# Nanobody substitutions against prefoldin subunit 5

Target, prefoldin subunit 5 from Neoptera: MATISSAPTPGAQQIDVMKLNLSQLARLKRQLDEELNVFQDSLQTLKMVQRKFVESGESVEKIKPETKGKNILVPLTGSMYVPGTIQNTESVIIDIGTGYYVQKDIDGAKDYFTRKTKFVTEQMEKIQSMAMEKSKIRDGICQVIEVKMQAQGNAQKASTS

Starting nanobody, numbered sequentially along the chain: DVQLQASGGGSVQAGGSLRLSCVASQNIDEFVEMGWYRQVPGSQRERVALIVSGYIYYAGSVEGRFTISRDNAKNSIYLQMNNLKPEDSAVYYCRALGFNSYWGQGTQVTVSS

This is the structural model for those sequences.
């Protein structure tokens, strides 16, 4: 017998899925599929953030005293660059989001991006864990659907009494 | 049991502004994501603006015009919508994502040319 385990907050809505008809089970399966897609979208958003922090940390690690004055290509768009030079190798200005910027020396910037990468990775792992748990519930519902479809077929063949 | 109460919709002329509010019945720090979706009749709900683990996402069509914010003390998120266009007309839904996904009832936004 399969039981849907709900979060404890909404009053422990334990539903005996074996009591649901096939129409109710199909609707529940579609709802779980939609929720799993939402988890995937959230993970993609965080993956883009994670990549940004990793790449920023790598770029900061390349800044050395001998980098001063070197020619670089400054992106204006995803497909257009202008030439420029690096004039300050002792500090960077970091866009920390929400319209705020902070100045940090090179070591502080490396630490900042390392900490941000670790934090976003931990958030992704949390979402992945919830998605795995919900996927197991969805799989359980699929198994109940198969059992009920087989039982209905067998009952029709056996209904000679 | 999580309840989301959305408000602030209405009718405005193009170029106008509206501010949507969504109040949660529980501490919003417990959600990995909160934000706003919108839906035009006959279409699926689309993402508008989200706060995912503290990181903000905007749909390209609203970036620079819309601003999402949160106030943890009031268990609320907000969507400031500036420079509204007729194509922004839709029902706007607040959503919270934890282990379960919760939706508000929606609030109508209508932008006339």
């Amino acid at each position: 017998m399969a039981t849907i385990s709900s979060a404890p907050t909404p009053g422990a809505q334990q539903i005996d899925v074996m009591k649901l008809n096939l129409s109710q089970l199909a609707r529940l399966k579609r709802q779980l599929d939609e929720e799993l897609n939402v988890f995937q979208d959230s993970l993609q958003t965080l993956k883009m953030v994670q990549r940004k922090f990793v790449e920023s940390g790598e770029s900061v690690e390349k800044i050395k005293p001998e980098t001063k004055g070197k020619n670089i290509l400054v992106p204006l768009t995803g497909s257009m660059y202008v030439p420029g030079t690096i004039q300050n190798t002792e500090s960077v200005i970091i866009d920390i989001g929400t319209g705020y910027y902070v100045q940090k020396d090179i070591d502080g910037a490396k630490d900042y991006f390392t900490r941000k990468t670790k934090f976003v990775t931990e958030q992704m792992e949390k979402i992945q864990s919830m998605a795995m748990e919900k996927s197991k519930i969805r799989d359980g519902i699929c198994q109940v659907i198969e059992v009920k479809m087989q039982a209905q077929g067998n009952a029709q063949k056996a209904s000679t009494s | 049991d999580v309840q989301l109460q959305a408000s602030g919709g209405g009718s405005v002329q193009a170029g106008g502004s509206l501010r949507l509010s969504c109040v949660a019945s529980q501490n919003i720090d417990e959600f990995v994501e909160m934000g706003w979706y919108r839906q035009v009749p006959g279409s699926q709900r689309e993402r508008v603006a989200l706060i995912v683990s503290g990181y903000i996402y905007y749909a390209g069509s609203v970036e620079g015009r819309f601003t999402i914010s949160r106030d943890n003390a009031k268990n609320s998120i907000y969507l400031q919508m500036n420079n509204l266009k007729p194509e922004d007309s839709a029902v706007y839904y607040c959503r919270a994502l934890g282990f379960n996904s919760y939706w508000g009832q929606g609030t109508q936004v209508t932008v006339s040319s």

All structures and binding effects here are computed predictions that only experiments could confirm.

## The CDR loops against the target helices

Variant 1 changes binder glutamate 30 to aspartate in CDR1 and serine 101 to leucine in CDR3. Glu30 has no lasting target contact, and Ser101 only grazes target Glu35.

The pair outperforms the starting design in silico and becomes the reference, on which further substitutions are made. Asp30 stays unengaged, while Leu101 lies against target Glu34, Glu35 and Val38 and forms a backbone hydrogen bond to Glu35. The nanobody shifts, and its framework Arg47 loses a hydrogen bond to target Thr45. Leucine probably helps by covering valine and the carbon stems of the glutamates, though it is not tested alone.

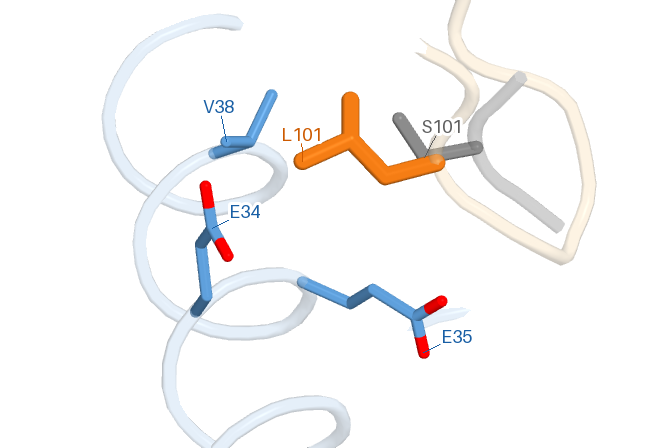
Serine 101 to leucine beside target Glu34, Glu35 and Val38, with the old side chain gray, the new one orange and target residues blue. The close-ups each come from a single predicted structure, whose polar contacts are dashed; only those that persist from model to model count as bonds in the text.

Variant 2 changes serine 53 to methionine in CDR2 and phenylalanine 99 to histidine in CDR3. Ser53 rests on target Gln123. Phe99 contacts target Met130, Glu133, Lys134 and Ile137, with a backbone hydrogen bond to Lys134.

The result is a predicted loss. The nanobody docks differently, with Met53 on target Phe119 and Val120 and His99 just brushing Met130. A smaller, more polar ring may cover that stretch of helix poorly, and methionine may also draw CDR2 out of place.

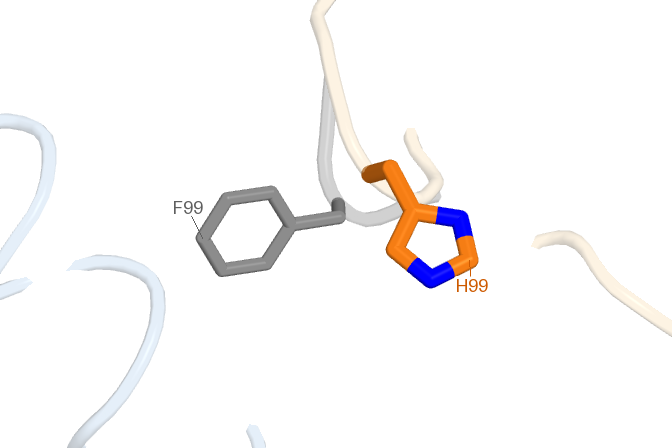
Phenylalanine 99 to histidine, with the reference overlaid on the variant's pose.

Variant 3 changes valine 52 to leucine in CDR2 and phenylalanine 99 to tryptophan. Val52 touches target Ser42 and Leu46, while Phe99 lies along the target helix from Met130 to Ile137.

This variant underperforms the reference in silico. Leu52 adds target Thr45, and Trp99 keeps the backbone bond but trades target Ile137 for Thr9. As the nanobody shifts, its Tyr55 leaves target Leu46, Phe53 and Val120. Extra bulk at these sites seems to cost hydrophobic packing elsewhere.

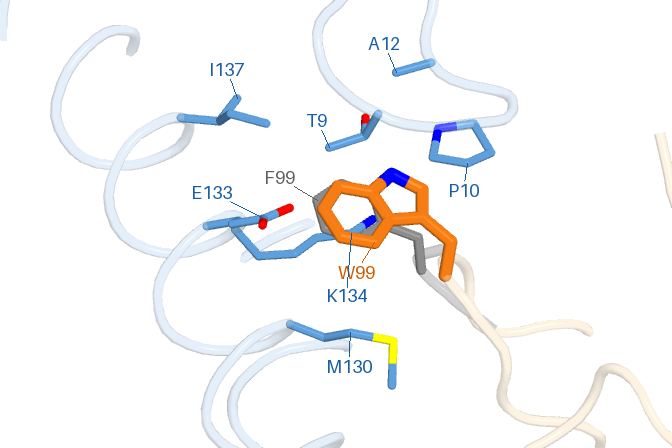
Phenylalanine 99 to tryptophan among target Thr9, Met130, Glu133, Lys134 and Ile137.

Variant 4 takes serine 53 to glutamate, next to target Gln123, and phenylalanine 99 to isoleucine, at the target's Met130 to Ile137 patch.

The combination is computed to be strongly unfavorable. In a new binding orientation, Glu53 forms a salt bridge with target Lys116 and touches Phe119, but Ile99 has no stable partner. The charge pair apparently cannot make up for the lost ring packing and backbone bond.

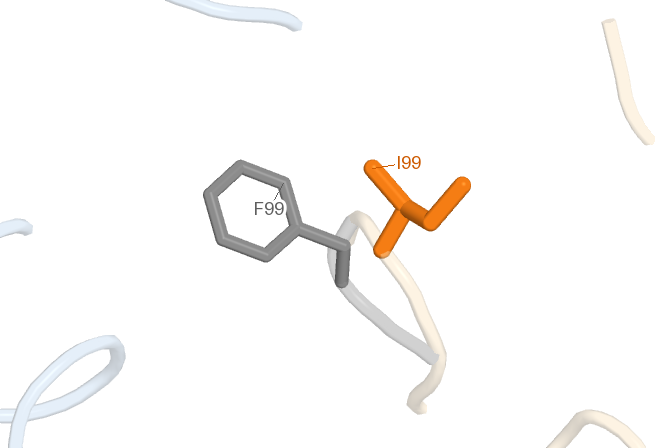
Phenylalanine 99 to isoleucine, with the reference superimposed on the variant's pose.

Variant 5 changes tyrosine 55 to methionine in CDR2, plus arginine 95 to phenylalanine and leucine 97 to tryptophan in CDR3. Tyr55 sits among target Leu46, Val49, Phe53, Phe119 and Val120. Arg95 and Leu97 both touch target Val38, and Leu97 also meets Phe39.

A large predicted loss follows. The complex is too uncertain for new contacts to be read. Removing a ring from the hydrophobic cluster and crowding CDR3 are both plausible causes.

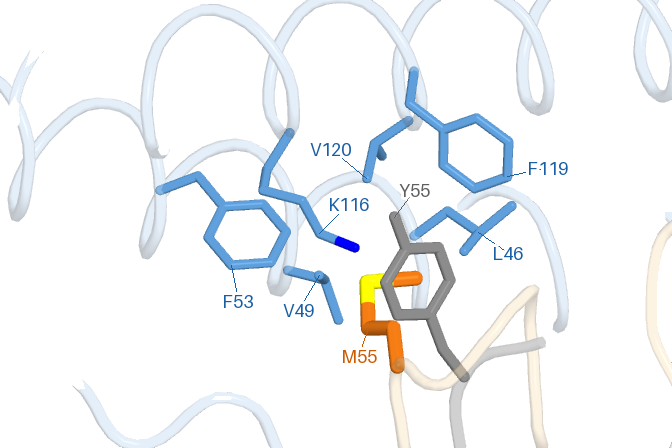
Tyrosine 55 to methionine near target Leu46, Val49, Phe53, Phe119 and Val120.

Variant 6 combines serine 53 to histidine, tyrosine 55 to phenylalanine and phenylalanine 99 to leucine. On the target, the old residues touch Gln123, the cluster around Val49 and the Met130 patch, respectively.

It underperforms by a wide margin in silico. No reliable binding arrangement emerges, so contacts cannot show which substitution is responsible.

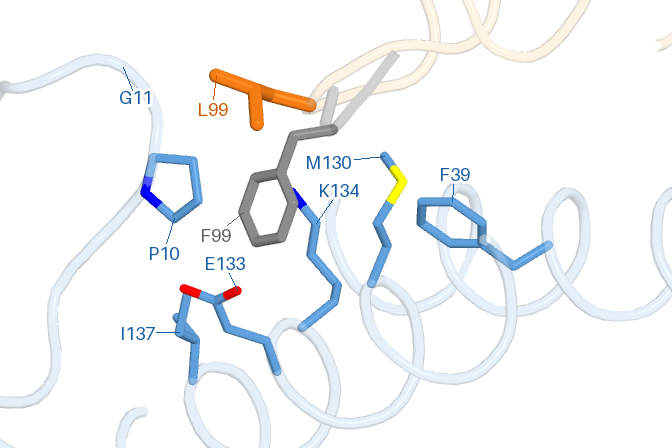
Phenylalanine 99 to leucine, overlaid on the reference pose near target Met130, Glu133, Lys134 and Ile137.

## CDR1 and the neighboring CDR2

Variant 7 changes aspartate 29 to serine and valine 32 to isoleucine, both in CDR1. Asp29 has no consistent partner, and Val32 touches target Ile127.

Predicted binding is essentially unchanged, and the reference stays. Ser29 remains unengaged, while Ile32 reaches target Phe39 and Met130 as well as Ile127. There seems to be room for the extra carbon, but the added contacts bring no evident benefit.

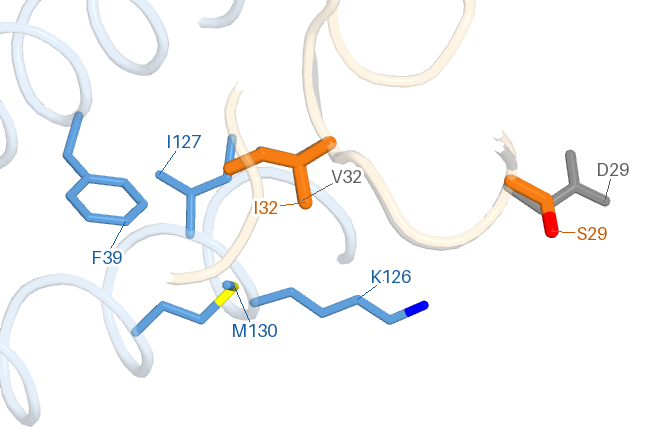
Valine 32 to isoleucine and aspartate 29 to serine, with target Phe39, Lys126, Ile127 and Met130.

Variant 8 pairs valine 32 to isoleucine with serine 53 to isoleucine. The old residues meet target Ile127 and Gln123, respectively.

Here the predicted loss is large. Ile32 contacts target Ile127 and Met130, and Ile53 contacts Phe119 and Gln123, but the nanobody moves and its Tyr55 loses target Leu46, Phe53 and Val120. Because Ile32 is tolerated in variant 7, position 53 is the likelier cause: a larger side chain there may lever the nearby ring out of its seat.

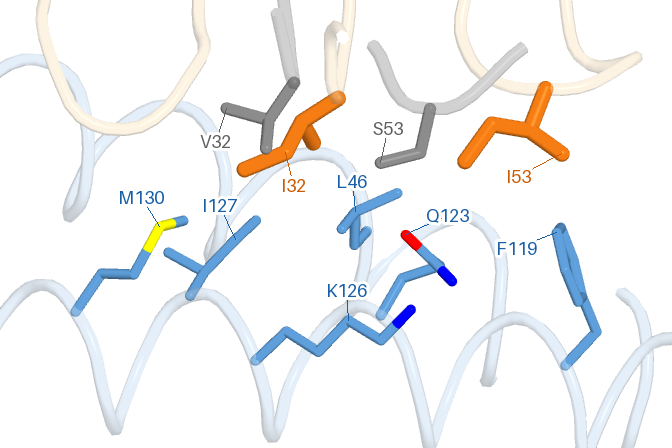
Serine 53 to isoleucine and valine 32 to isoleucine, with target Leu46, Phe119, Gln123, Ile127 and Met130.

## CDR3 and CDR2 across the helical face

Variant 9 changes valine 52 to leucine and phenylalanine 99 to glutamate. Val52 lies on target Ser42 and Leu46, and Phe99 on the Met130 patch.

The pair is computed to be highly unfavorable, with no dependable placement on the target. Glutamate would put a negative charge beside target Glu133 and over nonpolar surface, a possible reason that the model cannot confirm.

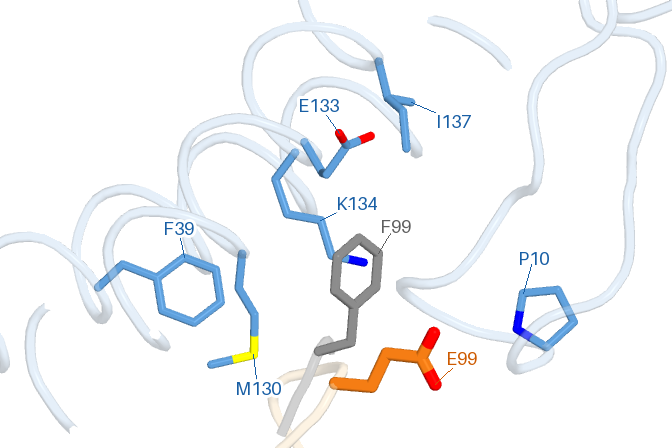
Phenylalanine 99 to glutamate near target Met130, Glu133, Lys134 and Ile137.

Variant 10 takes valine 52 to threonine, arginine 95 to glutamate and leucine 97 to phenylalanine. Together, the old residues cover Val38, Phe39, Ser42 and Leu46 along one target helix.

This set falls far below the reference in silico, and its contacts are unresolved. Reversing the charge at binder position 95, near target Glu35, might be repulsive, but the other substitutions could matter as much.

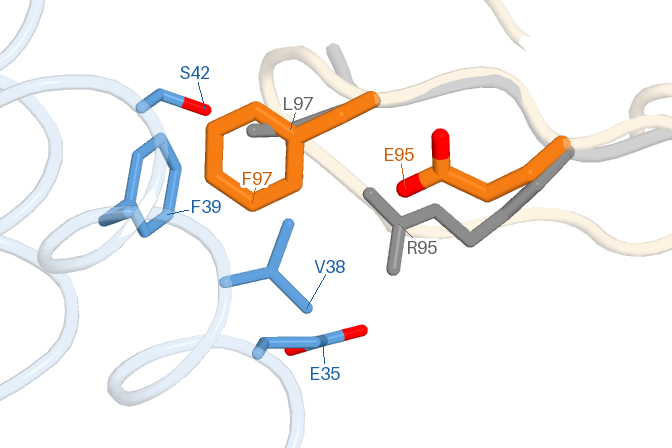
Leucine 97 to phenylalanine and arginine 95 to glutamate, overlaid on the reference pose beside target Glu35, Val38, Phe39 and Ser42.

Variant 11 changes serine 53 to threonine and phenylalanine 99 to serine, replacing the residues on target Gln123 and the Met130 patch.

The outcome is a large predicted loss. The nanobody adopts another orientation, where Thr53 hydrogen-bonds to target Lys116 and touches Phe119, and Ser99 holds no contact. Serine is probably too small and polar to stand in for the ring.

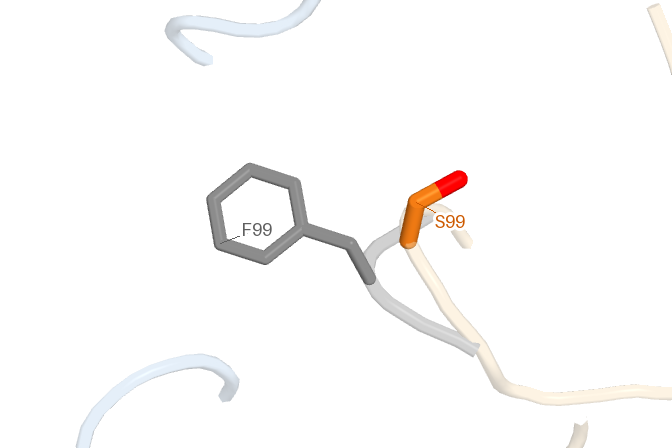
Phenylalanine 99 to serine, with the reference placed on the variant's pose.

Variant 12 combines glutamate 33 to asparagine in CDR1, serine 53 to tyrosine and leucine 101 to tyrosine. Glu33 hydrogen-bonds to target Ser42, Ser53 meets target Gln123, and Leu101 covers target Glu34, Glu35 and Val38.

The variant greatly underperforms in silico and cannot be positioned with confidence. Asparagine may be too short for the hydrogen bond, or the tyrosines too bulky for their sites.

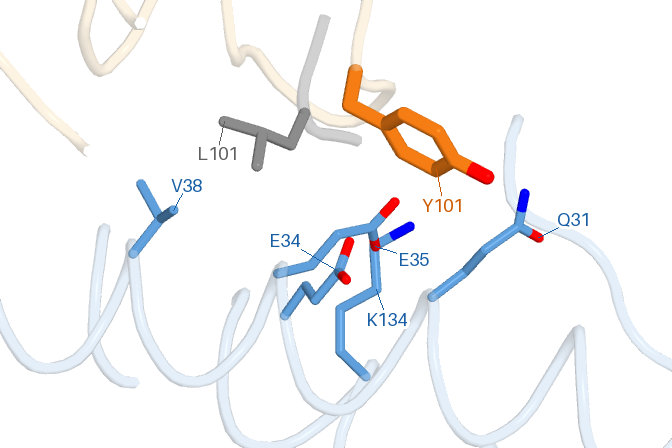
Leucine 101 to tyrosine near target Gln31, Glu34, Glu35, Val38 and Lys134.

Variant 13 changes arginine 95 to asparagine, leucine 97 to phenylalanine and glycine 98 to aspartate, all in CDR3. Arg95 touches target Val38, Leu97 touches Val38 and Phe39, and Gly98 skims Phe39 and Met130.

These substitutions are computed to be strongly unfavorable. Phe97 keeps target Phe39 but exchanges Val38 for Ile127 and Met130. Asn95 hardly reaches target Val38, and Asp98 only grazes Met130. In the shifted complex, framework Arg47 bonds to target Ser42 and binder Leu50 meets target Thr45. Ser53 moves from target Gln123 to Phe119, and Tyr55 loses target Leu46 and Val120. Reshaping CDR3 thus appears to unseat CDR2 as well.

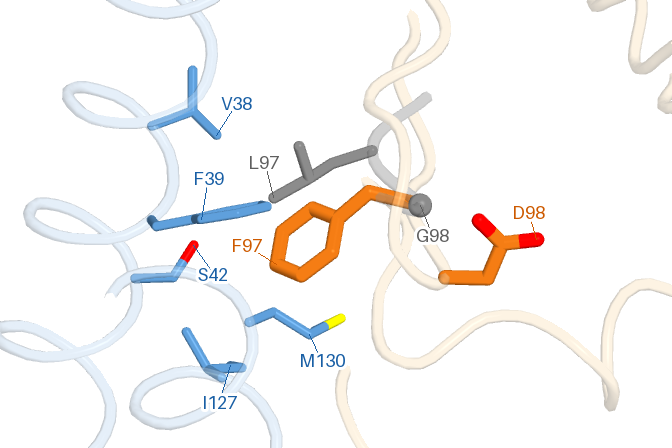
Leucine 97 to phenylalanine and glycine 98 to aspartate, with target Val38, Phe39, Ile127 and Met130.

## Around target Thr45, Leu46 and Met130

Variant 14 changes aspartate 29 to serine and, in CDR2, tyrosine 55 to phenylalanine and tyrosine 57 to phenylalanine. Tyr55 contacts target Leu46, Val49, Phe53, Phe119 and Val120. Neither Asp29 nor Tyr57 engages the target consistently.

This gives a predicted gain, and all three substitutions enter the new reference. Phe55 keeps the same partners, Phe57 settles on target Thr45 and Val49, and Ser29 stays free. Without hydroxyls, the rings may be easier to bury against this largely nonpolar surface, though no substitution is isolated. Phe55 also occurs in variant 6, which suggests that the loss there comes from its companions.

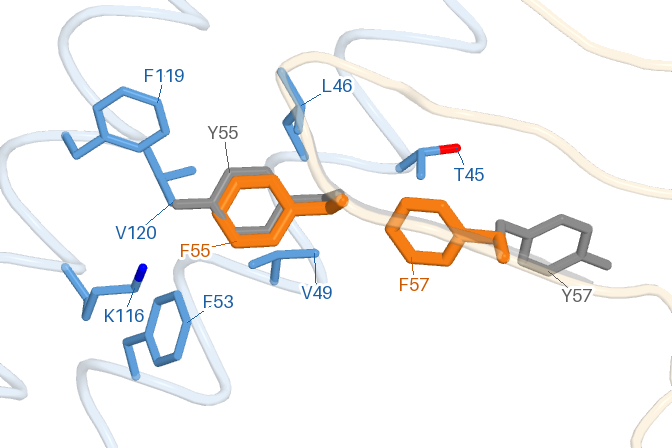
Tyrosines 55 and 57 to phenylalanine, with target Thr45, Leu46, Val49, Phe53, Phe119 and Val120.

Variant 15 takes valine 32 to isoleucine, valine 52 to leucine and CDR2 glycine 54 to glutamate. In the new reference, Val32 touches target Ile127 and Met130, Val52 touches Leu46, and Gly54 has no regular partner.

It underperforms heavily in silico, leaving no trustworthy contacts to inspect. Leu52 also accompanies the losses in variants 3 and 9, and replacing glycine may strain the loop, but neither cause is established.

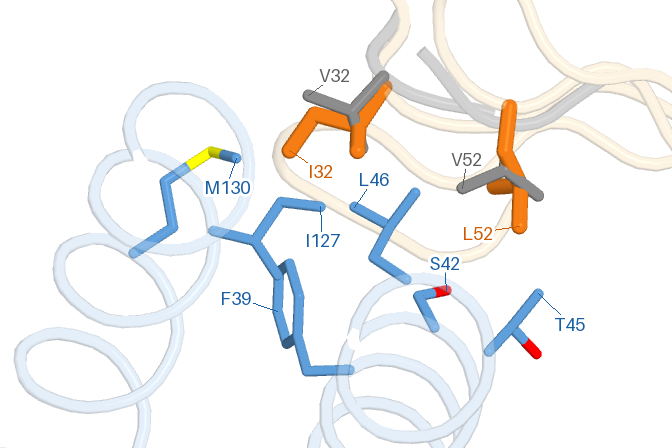
Valine 32 to isoleucine and valine 52 to leucine, overlaid on the reference pose near target Ser42, Leu46, Ile127 and Met130.

Variant 16 changes valine 52 to tyrosine, phenylalanine 99 to alanine and leucine 101 to lysine. Val52 meets target Leu46, Phe99 now touches target Ser6 as well as the Met130 patch, and Leu101 covers target Glu34, Glu35 and Val38.

The predicted loss is large. Tyr52 keeps target Leu46, but Ala99 and Lys101 both disengage, despite the target glutamates available to lysine. The nanobody slides, its Arg47 bonding to target Thr45 and the Asp41 backbone while Ser53 leaves target Leu46 and Gln123. Removing hydrophobic anchors from CDR3 is a likely explanation.

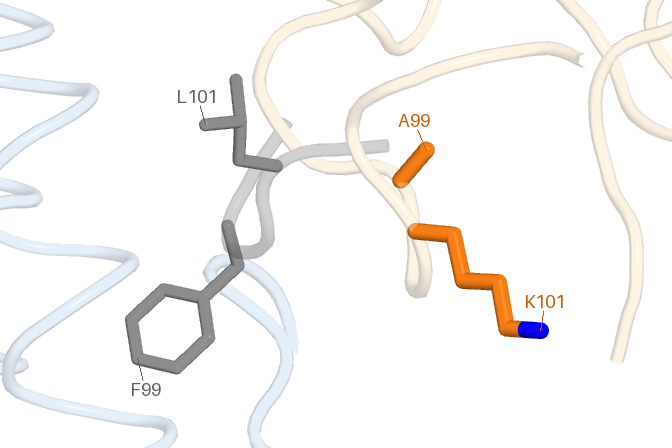
Phenylalanine 99 to alanine and leucine 101 to lysine, with the reference overlaid on the variant's pose.

Variant 17 changes phenylalanine 57 to arginine and phenylalanine 99 to leucine. Phe57 rests on target Thr45 and Val49, and Phe99 on target Ser6 and the Met130 patch.

The pair is computed to be unfavorable. Arg57 touches and hydrogen-bonds to target Thr45 but loses Val49. Leu99 retains only the backbone bond to target Lys134, while Val52 picks up target Ser42 and Thr45. These contacts seem a poor exchange for the broad packing of the rings.

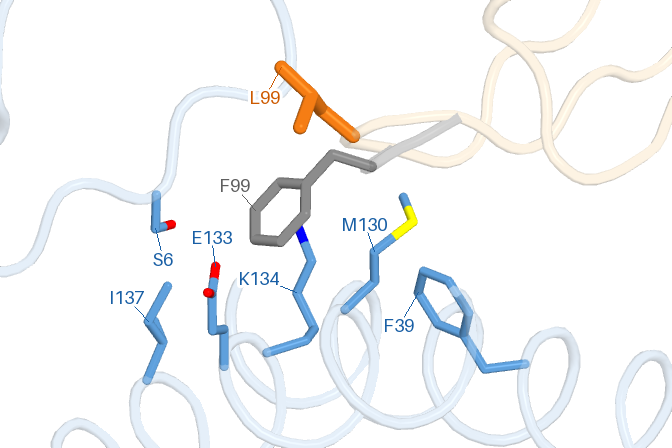
Phenylalanine 99 to leucine with target Ser6, Met130, Glu133, Lys134 and Ile137.

## The whole interface

Variant 14 is the best design, with a confidently modelled interface and a large predicted gain over the start. It carries Asp30 and Leu101 from variant 1, plus Ser29, Phe55 and Phe57.

Its sequence: DVQLQASGGGSVQAGGSLRLSCVASQNISDFVEMGWYRQVPGSQRERVALIVSGFIFYAGSVEGRFTISRDNAKNSIYLQMNNLKPEDSAVYYCRALGFNLYWGQGTQVTVSS

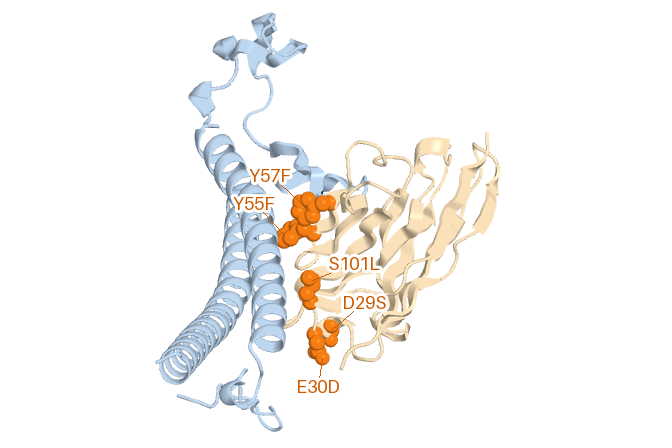
The whole complex, with the target pale blue, the binder pale orange and side chains that differ from the start as orange spheres.

The predictions favor a binder that lays well-sized hydrophobic side chains across the target's helices. In CDR2, that means phenylalanine at 55 against target Leu46, Val49, Phe53, Phe119 and Val120, and another at 57 on Thr45 and Val49. In CDR3, it means phenylalanine at 99 on the target's Met130 to Ile137 patch, with leucines at 97 and 101 and arginine at 95 around target Val38. Compact binder residues complete the fit: Val32, Val52 and Ser53. Hydrogen bonds link binder Glu33 to target Ser42, Ser53 to target Gln123, and Asn100 to target Lys134, alongside the backbone bonds at 99 and 101.

The predictions disfavor extra bulk at binder positions 52, 53 and 97, and every tested replacement of Phe99, although these always come with other substitutions. They also argue against accepting a new contact, even a salt bridge, when it comes with dislodging the ring at 55 or giving up the packing at 99.